# Mutating a nanobody against the TraI relaxase

An isoleucine on a helix of the target stands out at this site, touched by side chains from all three CDRs of the starting nanobody. The target is TraI of Gammaproteobacteria, a relaxase involved in conjugative DNA transfer, and the sequence may represent just one domain.

Target: MQRQQMVNFVKDLPILLTDGDYPDVDHSADGIRVTIQTLRQVANAHGIPAGQLLRGISASDECQFDEGETVLFTAHAKR

Starting nanobody: QVQLVETGGGLVQAGGSLRLSCAASGNISSFAMLGWYRQAPGKQRELVAAIFSSGGLLYADSVQGRFTISRDNAKNAVYLQMNSLTPEDTAVYFCNAVEQLRPGTLLYRRYWGQGTQVTVSS

All structures and binding effects described here are computed, not measured. Numbering is sequential along each chain, with no antibody scheme applied.

The isoleucine is target I15. Around it, the nanobody's CDR2 covers target F9, D12, L16 and H46, while CDR3 stretches from target T18 and D19 to the surface formed by P14, G31, I32 and F73 to A75. Framework residues also meet target D19, D21 and A45 to G47. Each step mutates the incumbent, the best nanobody so far, and is judged against it.

## 1. F52->N

Owing to F52->N, the complex is predicted to weaken sharply. In the incumbent, this CDR2 phenylalanine packs against target D12, I15 and L16. The variant yields no reliable pose, plausibly because a small polar amide cannot cover the two aliphatic side chains.

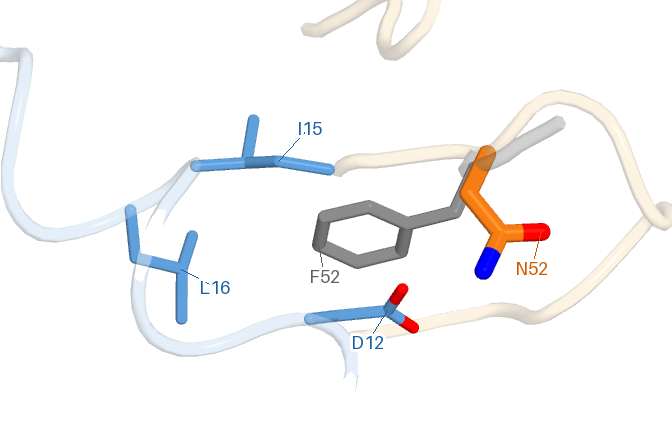
F52->N overlaid on the earlier pose near target D12, I15 and L16, with the old side chain gray, the new one orange and target residues blue. The close-ups each come from a single predicted structure, whose polar contacts are dashed; the discussion ignores those that don't recur across predictions.

## 2. L106->F/Y108->S

The L106->F/Y108->S variant is expected to be far less able to bind. Both positions lie in CDR3, where L106 contacts target P14, G31, I32 and F73 to A75, and Y108 rests on target I15 and T18. The variant cannot be placed with confidence. Losing the tyrosine ring could be costly, but the two mutations are not separated here.

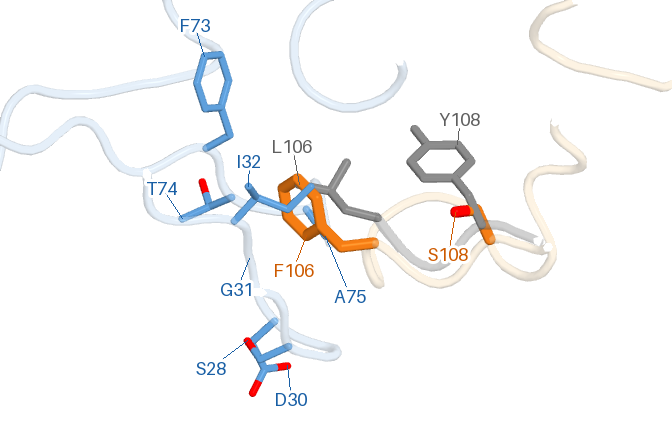
L106->F/Y108->S overlaid on the earlier pose near target G31, I32 and F73 to A75.

## 3. F52->V/V98->F

With F52->V/V98->F, predicted binding goes down steeply, and no dependable pose emerges. Both original side chains touch target I15, V98 doing so from CDR3. Valine may be too short at 52, phenylalanine too bulky at 98, or both.

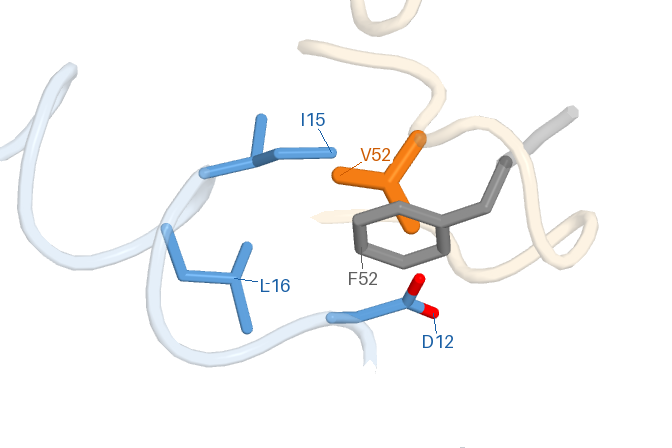
F52->V beside target D12, I15 and L16.

## 4. S54->L/T105->D

Compared with the incumbent, S54->L/T105->D is predicted to enhance affinity. In CDR2, S54 grazes target D12, whereas leucine finds no stable contact. In CDR3, aspartate only brushes target A75, as threonine does, but nanobody Y108 now also reaches target P14. This step alone cannot apportion the gain. Both mutations are carried forward.

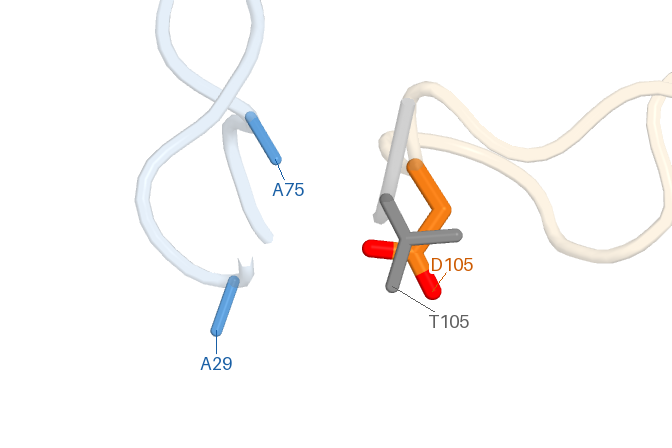
T105->D beside target A29 and A75.

## 5. F52->R

Owing to F52->R, the modelled complex becomes much weaker and has no trustworthy pose. Arginine could in principle pair with target D12, but its charged, flexible side chain is probably a poor substitute for a ring against target I15 and L16.

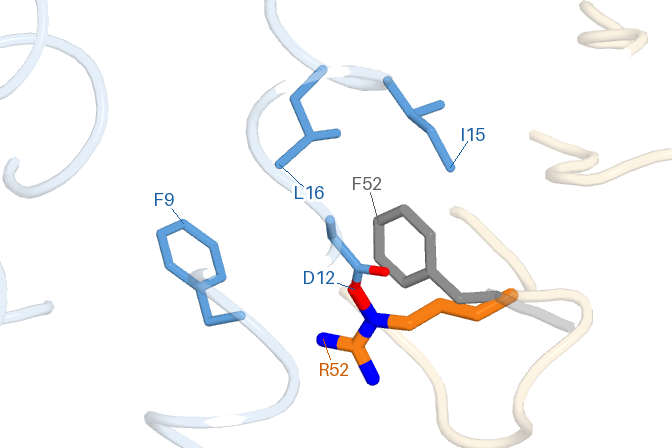
F52->R beside target F9, D12, I15 and L16.

## 6. Y108->K

The Y108->K variant is expected to bind far less well. The incumbent's tyrosine spans target P14, I15 and T18, and with lysine the binding position becomes uncertain. A narrow chain ending in a charge seems ill suited to this largely nonpolar patch.

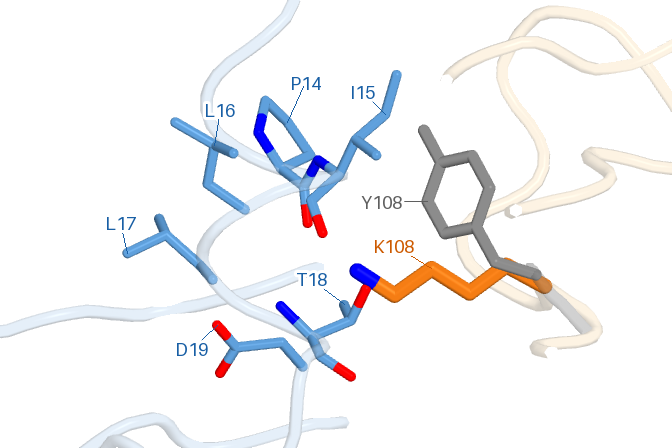
Y108->K overlaid on the earlier pose near target P14, I15, T18 and D19.

## 7. Y108->V

With Y108->V, computed binding drops heavily, again without a credible pose. Valine is hydrophobic but probably too short to bridge target P14, I15 and T18. Together with the lysine result, this suggests that the position needs the breadth of a ring.

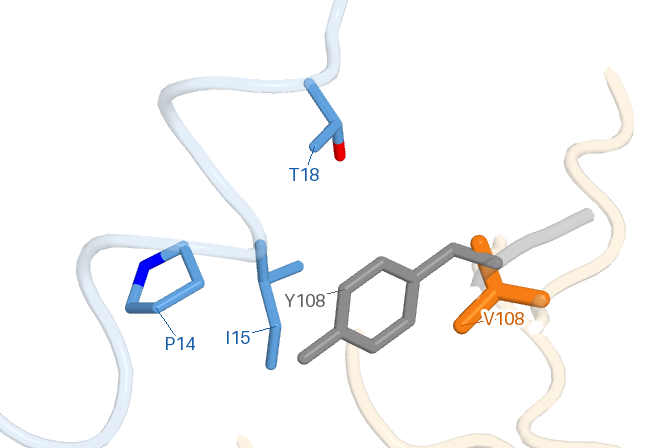
Y108->V overlaid on the earlier pose near target P14, I15 and T18.

## 8. L54->S

Relative to the incumbent, L54->S is predicted to enhance affinity greatly. Leucine has no lasting contact, while the restored serine hydrogen bonds to target D12, a natural partner for a hydroxyl. This variant becomes the incumbent. It differs from the start only by T105->D, so the gain in step 4 can be assigned to the aspartate, apparently in spite of the leucine.

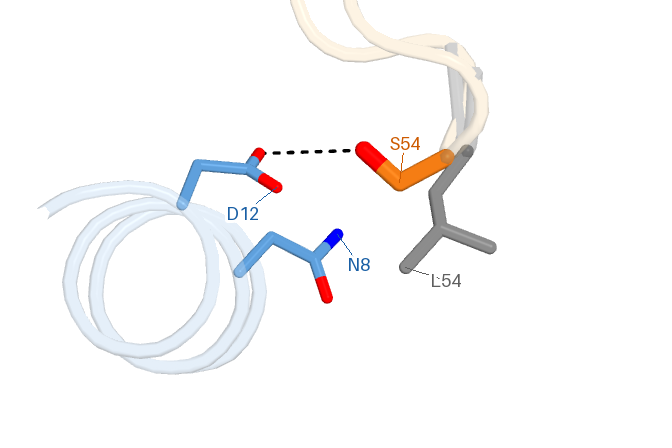
L54->S beside target N8 and D12.

## 9. F31->M/D105->T

Owing to F31->M/D105->T, the complex is predicted to weaken greatly. Nanobody position 31, in CDR1, holds no consistent contact with either side chain. D105 skims target A75 and H76, threonine only A75, and nanobody Y108 loses target P14. The result fits the earlier advantage of aspartate, though F31->M may contribute. Such light contacts explain little, and D105 may act by shaping CDR3.

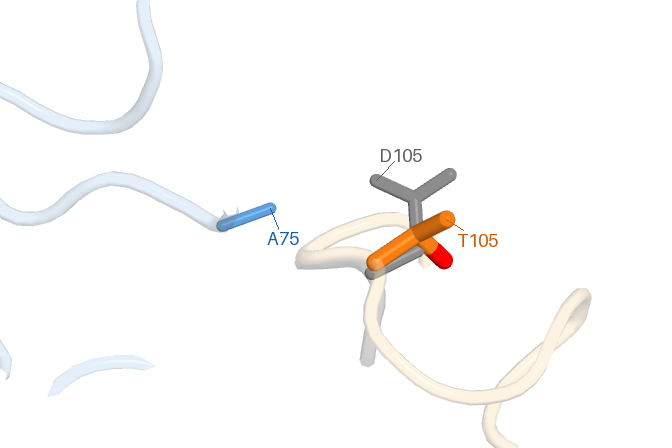
D105->T beside target A75.

## 10. R110->F

The R110->F variant is expected to be much less able to bind. This CDR3 arginine hydrogen bonds to target T18 and to the backbone of I15 and T18, and lies against D19. Phenylalanine packs against T18 and D19 but cannot form those bonds, and the salt bridge from framework R45 to target D21 also disappears. New contacts from nanobody L106 to target G31 and nanobody W112 to target D19 evidently do not compensate.

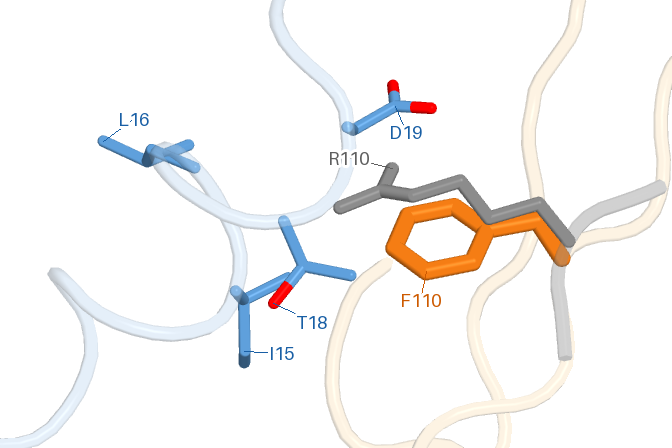
R110->F beside target I15, L16, T18 and D19.

## 11. F52->H

With F52->H, predicted binding falls a long way, and the pose is unresolved. Histidine keeps a flat ring, but a smaller and more polar one. Aromatic character alone therefore seems insufficient over target D12, I15 and L16.

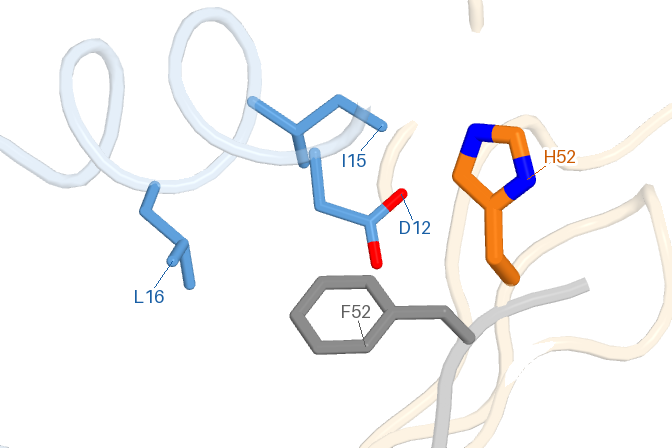
F52->H beside target D12, I15 and L16.

## 12. L106->Y

Compared with the incumbent, L106->Y is predicted to raise affinity. Tyrosine retains leucine's packing against target P14, I32, F73 and T74, trades A75 for G31, and adds a hydrogen bond to the T74 backbone. A broad ring with a polar tip appears to suit this mix of nonpolar surface and accessible backbone, even though nanobody L58 loses touch with target L16. Y106 is carried forward.

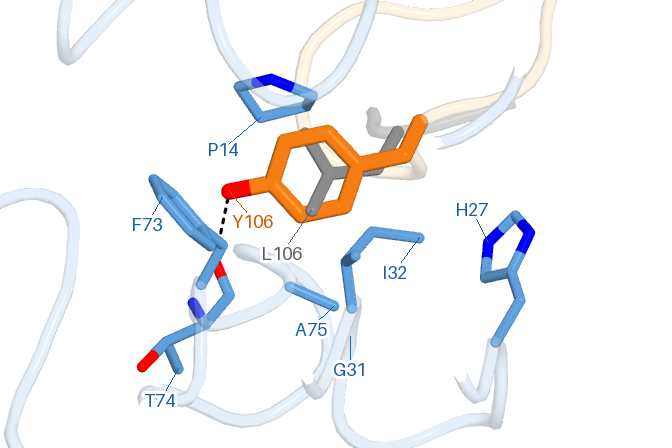
L106->Y beside target P14, G31, I32 and F73 to A75.

## 13. Y106->W

Owing to Y106->W, the modelled complex weakens. Tryptophan still contacts target P14, I32 and T74, but gives up packing against G31 and F73, and its backbone hydrogen bond goes to F73 instead of T74. The larger ring seems to fit less closely, so tyrosine stays.

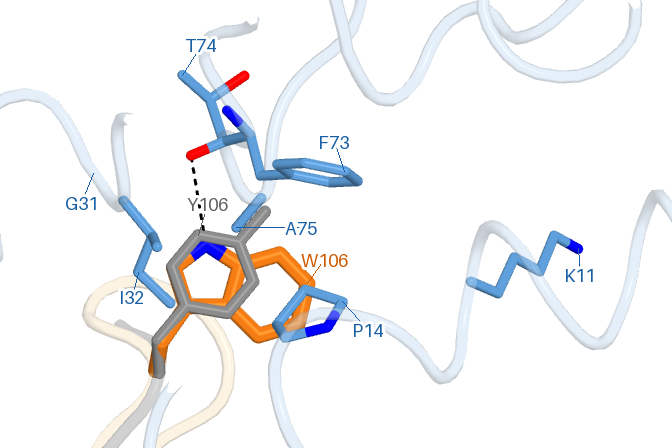
Y106->W beside target P14, G31, I32, F73 and T74.

## 14. F52->D/L58->Q

The F52->D/L58->Q variant is expected to be a far poorer binder and has no convincing pose. Two hydrophobic CDR2 residues turn polar: F52, over target D12, I15 and L16, and L58, against target F9 and H46. Aspartate may also repel D12. Since changing F52 alone can be this costly, little can be inferred about glutamine.

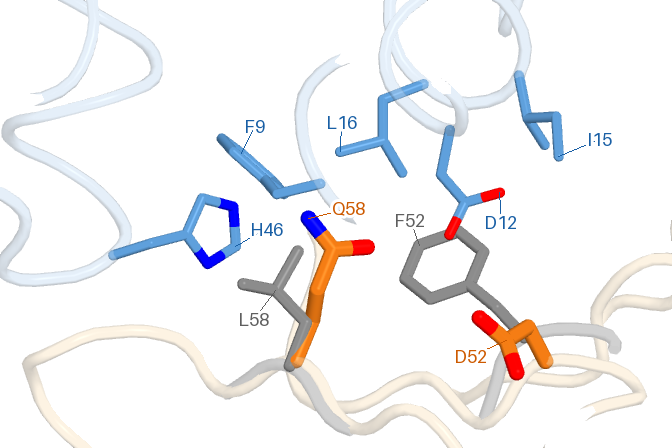
F52->D/L58->Q overlaid on the earlier pose near target F9, D12, I15, L16 and H46.

## 15. G104->L

With G104->L, predicted binding stays about level. This CDR3 position keeps its backbone-to-backbone hydrogen bond with target H76, and leucine adds packing against H76 and A77. The extra contact brings no clear benefit, so the incumbent retains glycine.

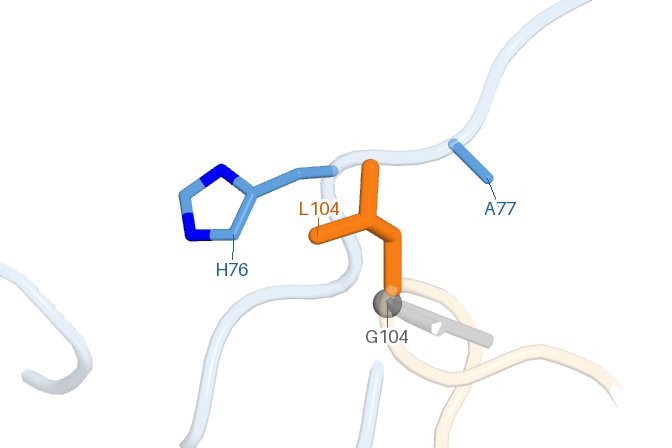
G104->L beside target H76 and A77.

## 16. A32->S/L58->F

Against the incumbent, A32->S/L58->F is predicted to reduce affinity severely. Nanobody position 32, in CDR1, only grazes target I15 before and after. At 58, phenylalanine keeps target F9 but exchanges H46 for M1. Nanobody Y108 gains target T18, yet F52 loses target L16, Y37 no longer packs against target D19, and R45 loses its bond to the D19 backbone. The larger ring may shift the whole nanobody, although serine's share is unknown.

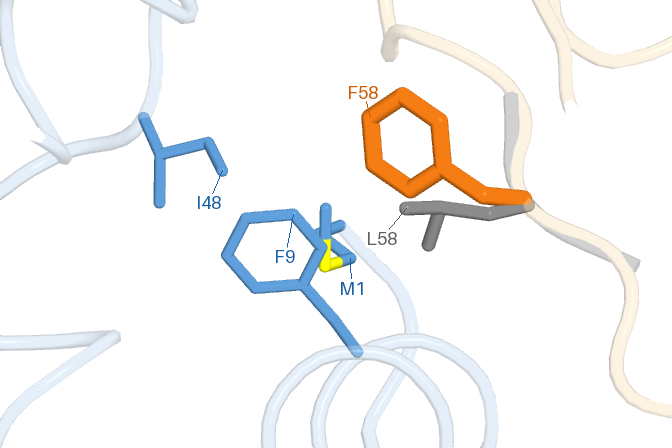
L58->F beside target M1, F9 and I48, with the old binder overlaid on the new pose.

## 17. F52->M/G104->N

Owing to F52->M/G104->N, the complex is predicted to weaken considerably. Methionine holds target D12 and I15 but not L16, which nanobody L58 picks up. Asparagine keeps the backbone bond to target H76 and also packs against it. Meanwhile, nanobody L47, L58 and D61 all stop packing against target H46. Given the tolerance of leucine at 104, methionine is the likelier cause, but neither mutation is tested alone.

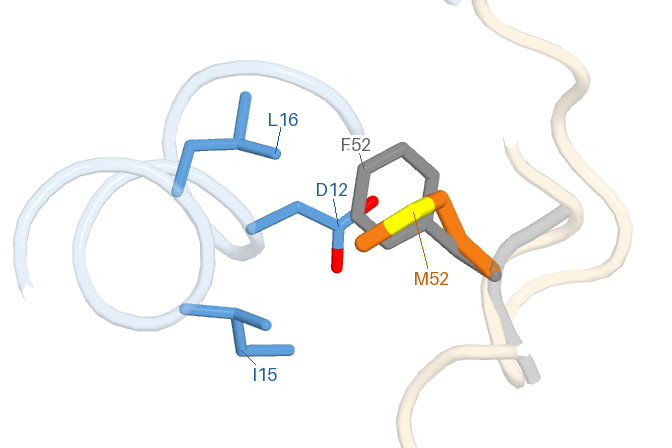
F52->M beside target D12, I15 and L16.

## 18. R110->G

The R110->G variant is expected to be less able to bind. Glycine forfeits the hydrogen bonds to target I15 and T18 and scarcely reaches D19. Nanobody N96 gains a hydrogen bond to D19, while V98 and Y37 gain packing against target D19 and G20, respectively. However, nanobody R45 loses its bond to the D19 backbone, S54 its bond to target D12, and Y108 its contact with target P14. As with phenylalanine, rearranged contacts seem unable to replace arginine's bonds.

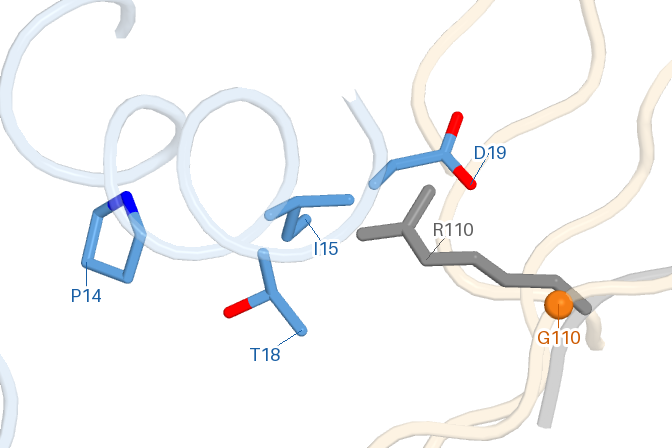
R110->G beside target P14, I15, T18 and D19.

## The resulting design and what the target favors

The best design is the one from step 12, carrying T105->D/L106->Y. Its interface is modelled with confidence, and its predicted binding is far better than that of the start.

Final nanobody: QVQLVETGGGLVQAGGSLRLSCAASGNISSFAMLGWYRQAPGKQRELVAAIFSSGGLLYADSVQGRFTISRDNAKNAVYLQMNSLTPEDTAVYFCNAVEQLRPGDYLYRRYWGQGTQVTVSS

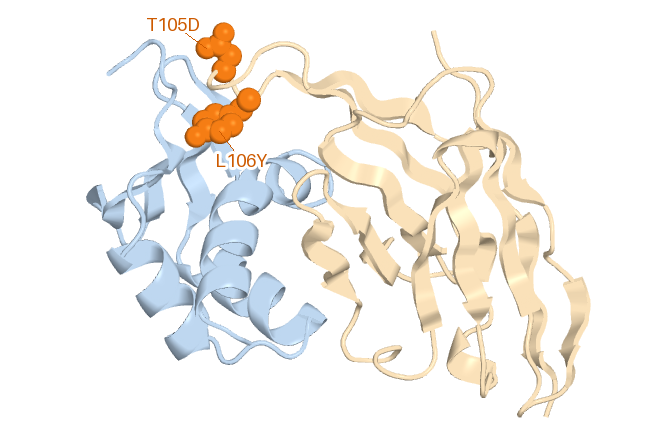
The whole final complex, with the target pale blue, the nanobody pale orange and the side chains of T105->D/L106->Y as orange spheres.

The predictions favor hydrophobic cover around target I15, led by nanobody F52 and Y108 and joined by M33 and V98. Position 52 does best with phenylalanine, and position 108 with tyrosine. At 106, tyrosine is preferred to leucine or tryptophan, apparently because it combines packing with a bond to the target T74 backbone.

Around this core, the models favor serine at 54 for target D12, arginine at 110 for target I15 and T18, and aspartate at 105, for reasons its contacts leave unclear. The framework supplies Y37 and R45 to target D19, R45 to target D21, and L47 and D61 to the region around target H46, though these residues are never varied. Leucine at 58 is the safer choice, with its replacements seen only in double mutants, while 104 accepts glycine or leucine.

The changes to avoid, by these predictions, are smaller, polar or charged substitutes for the rings at 52 and 108, and mutations that sacrifice the hydrogen bonds at 54 or 110.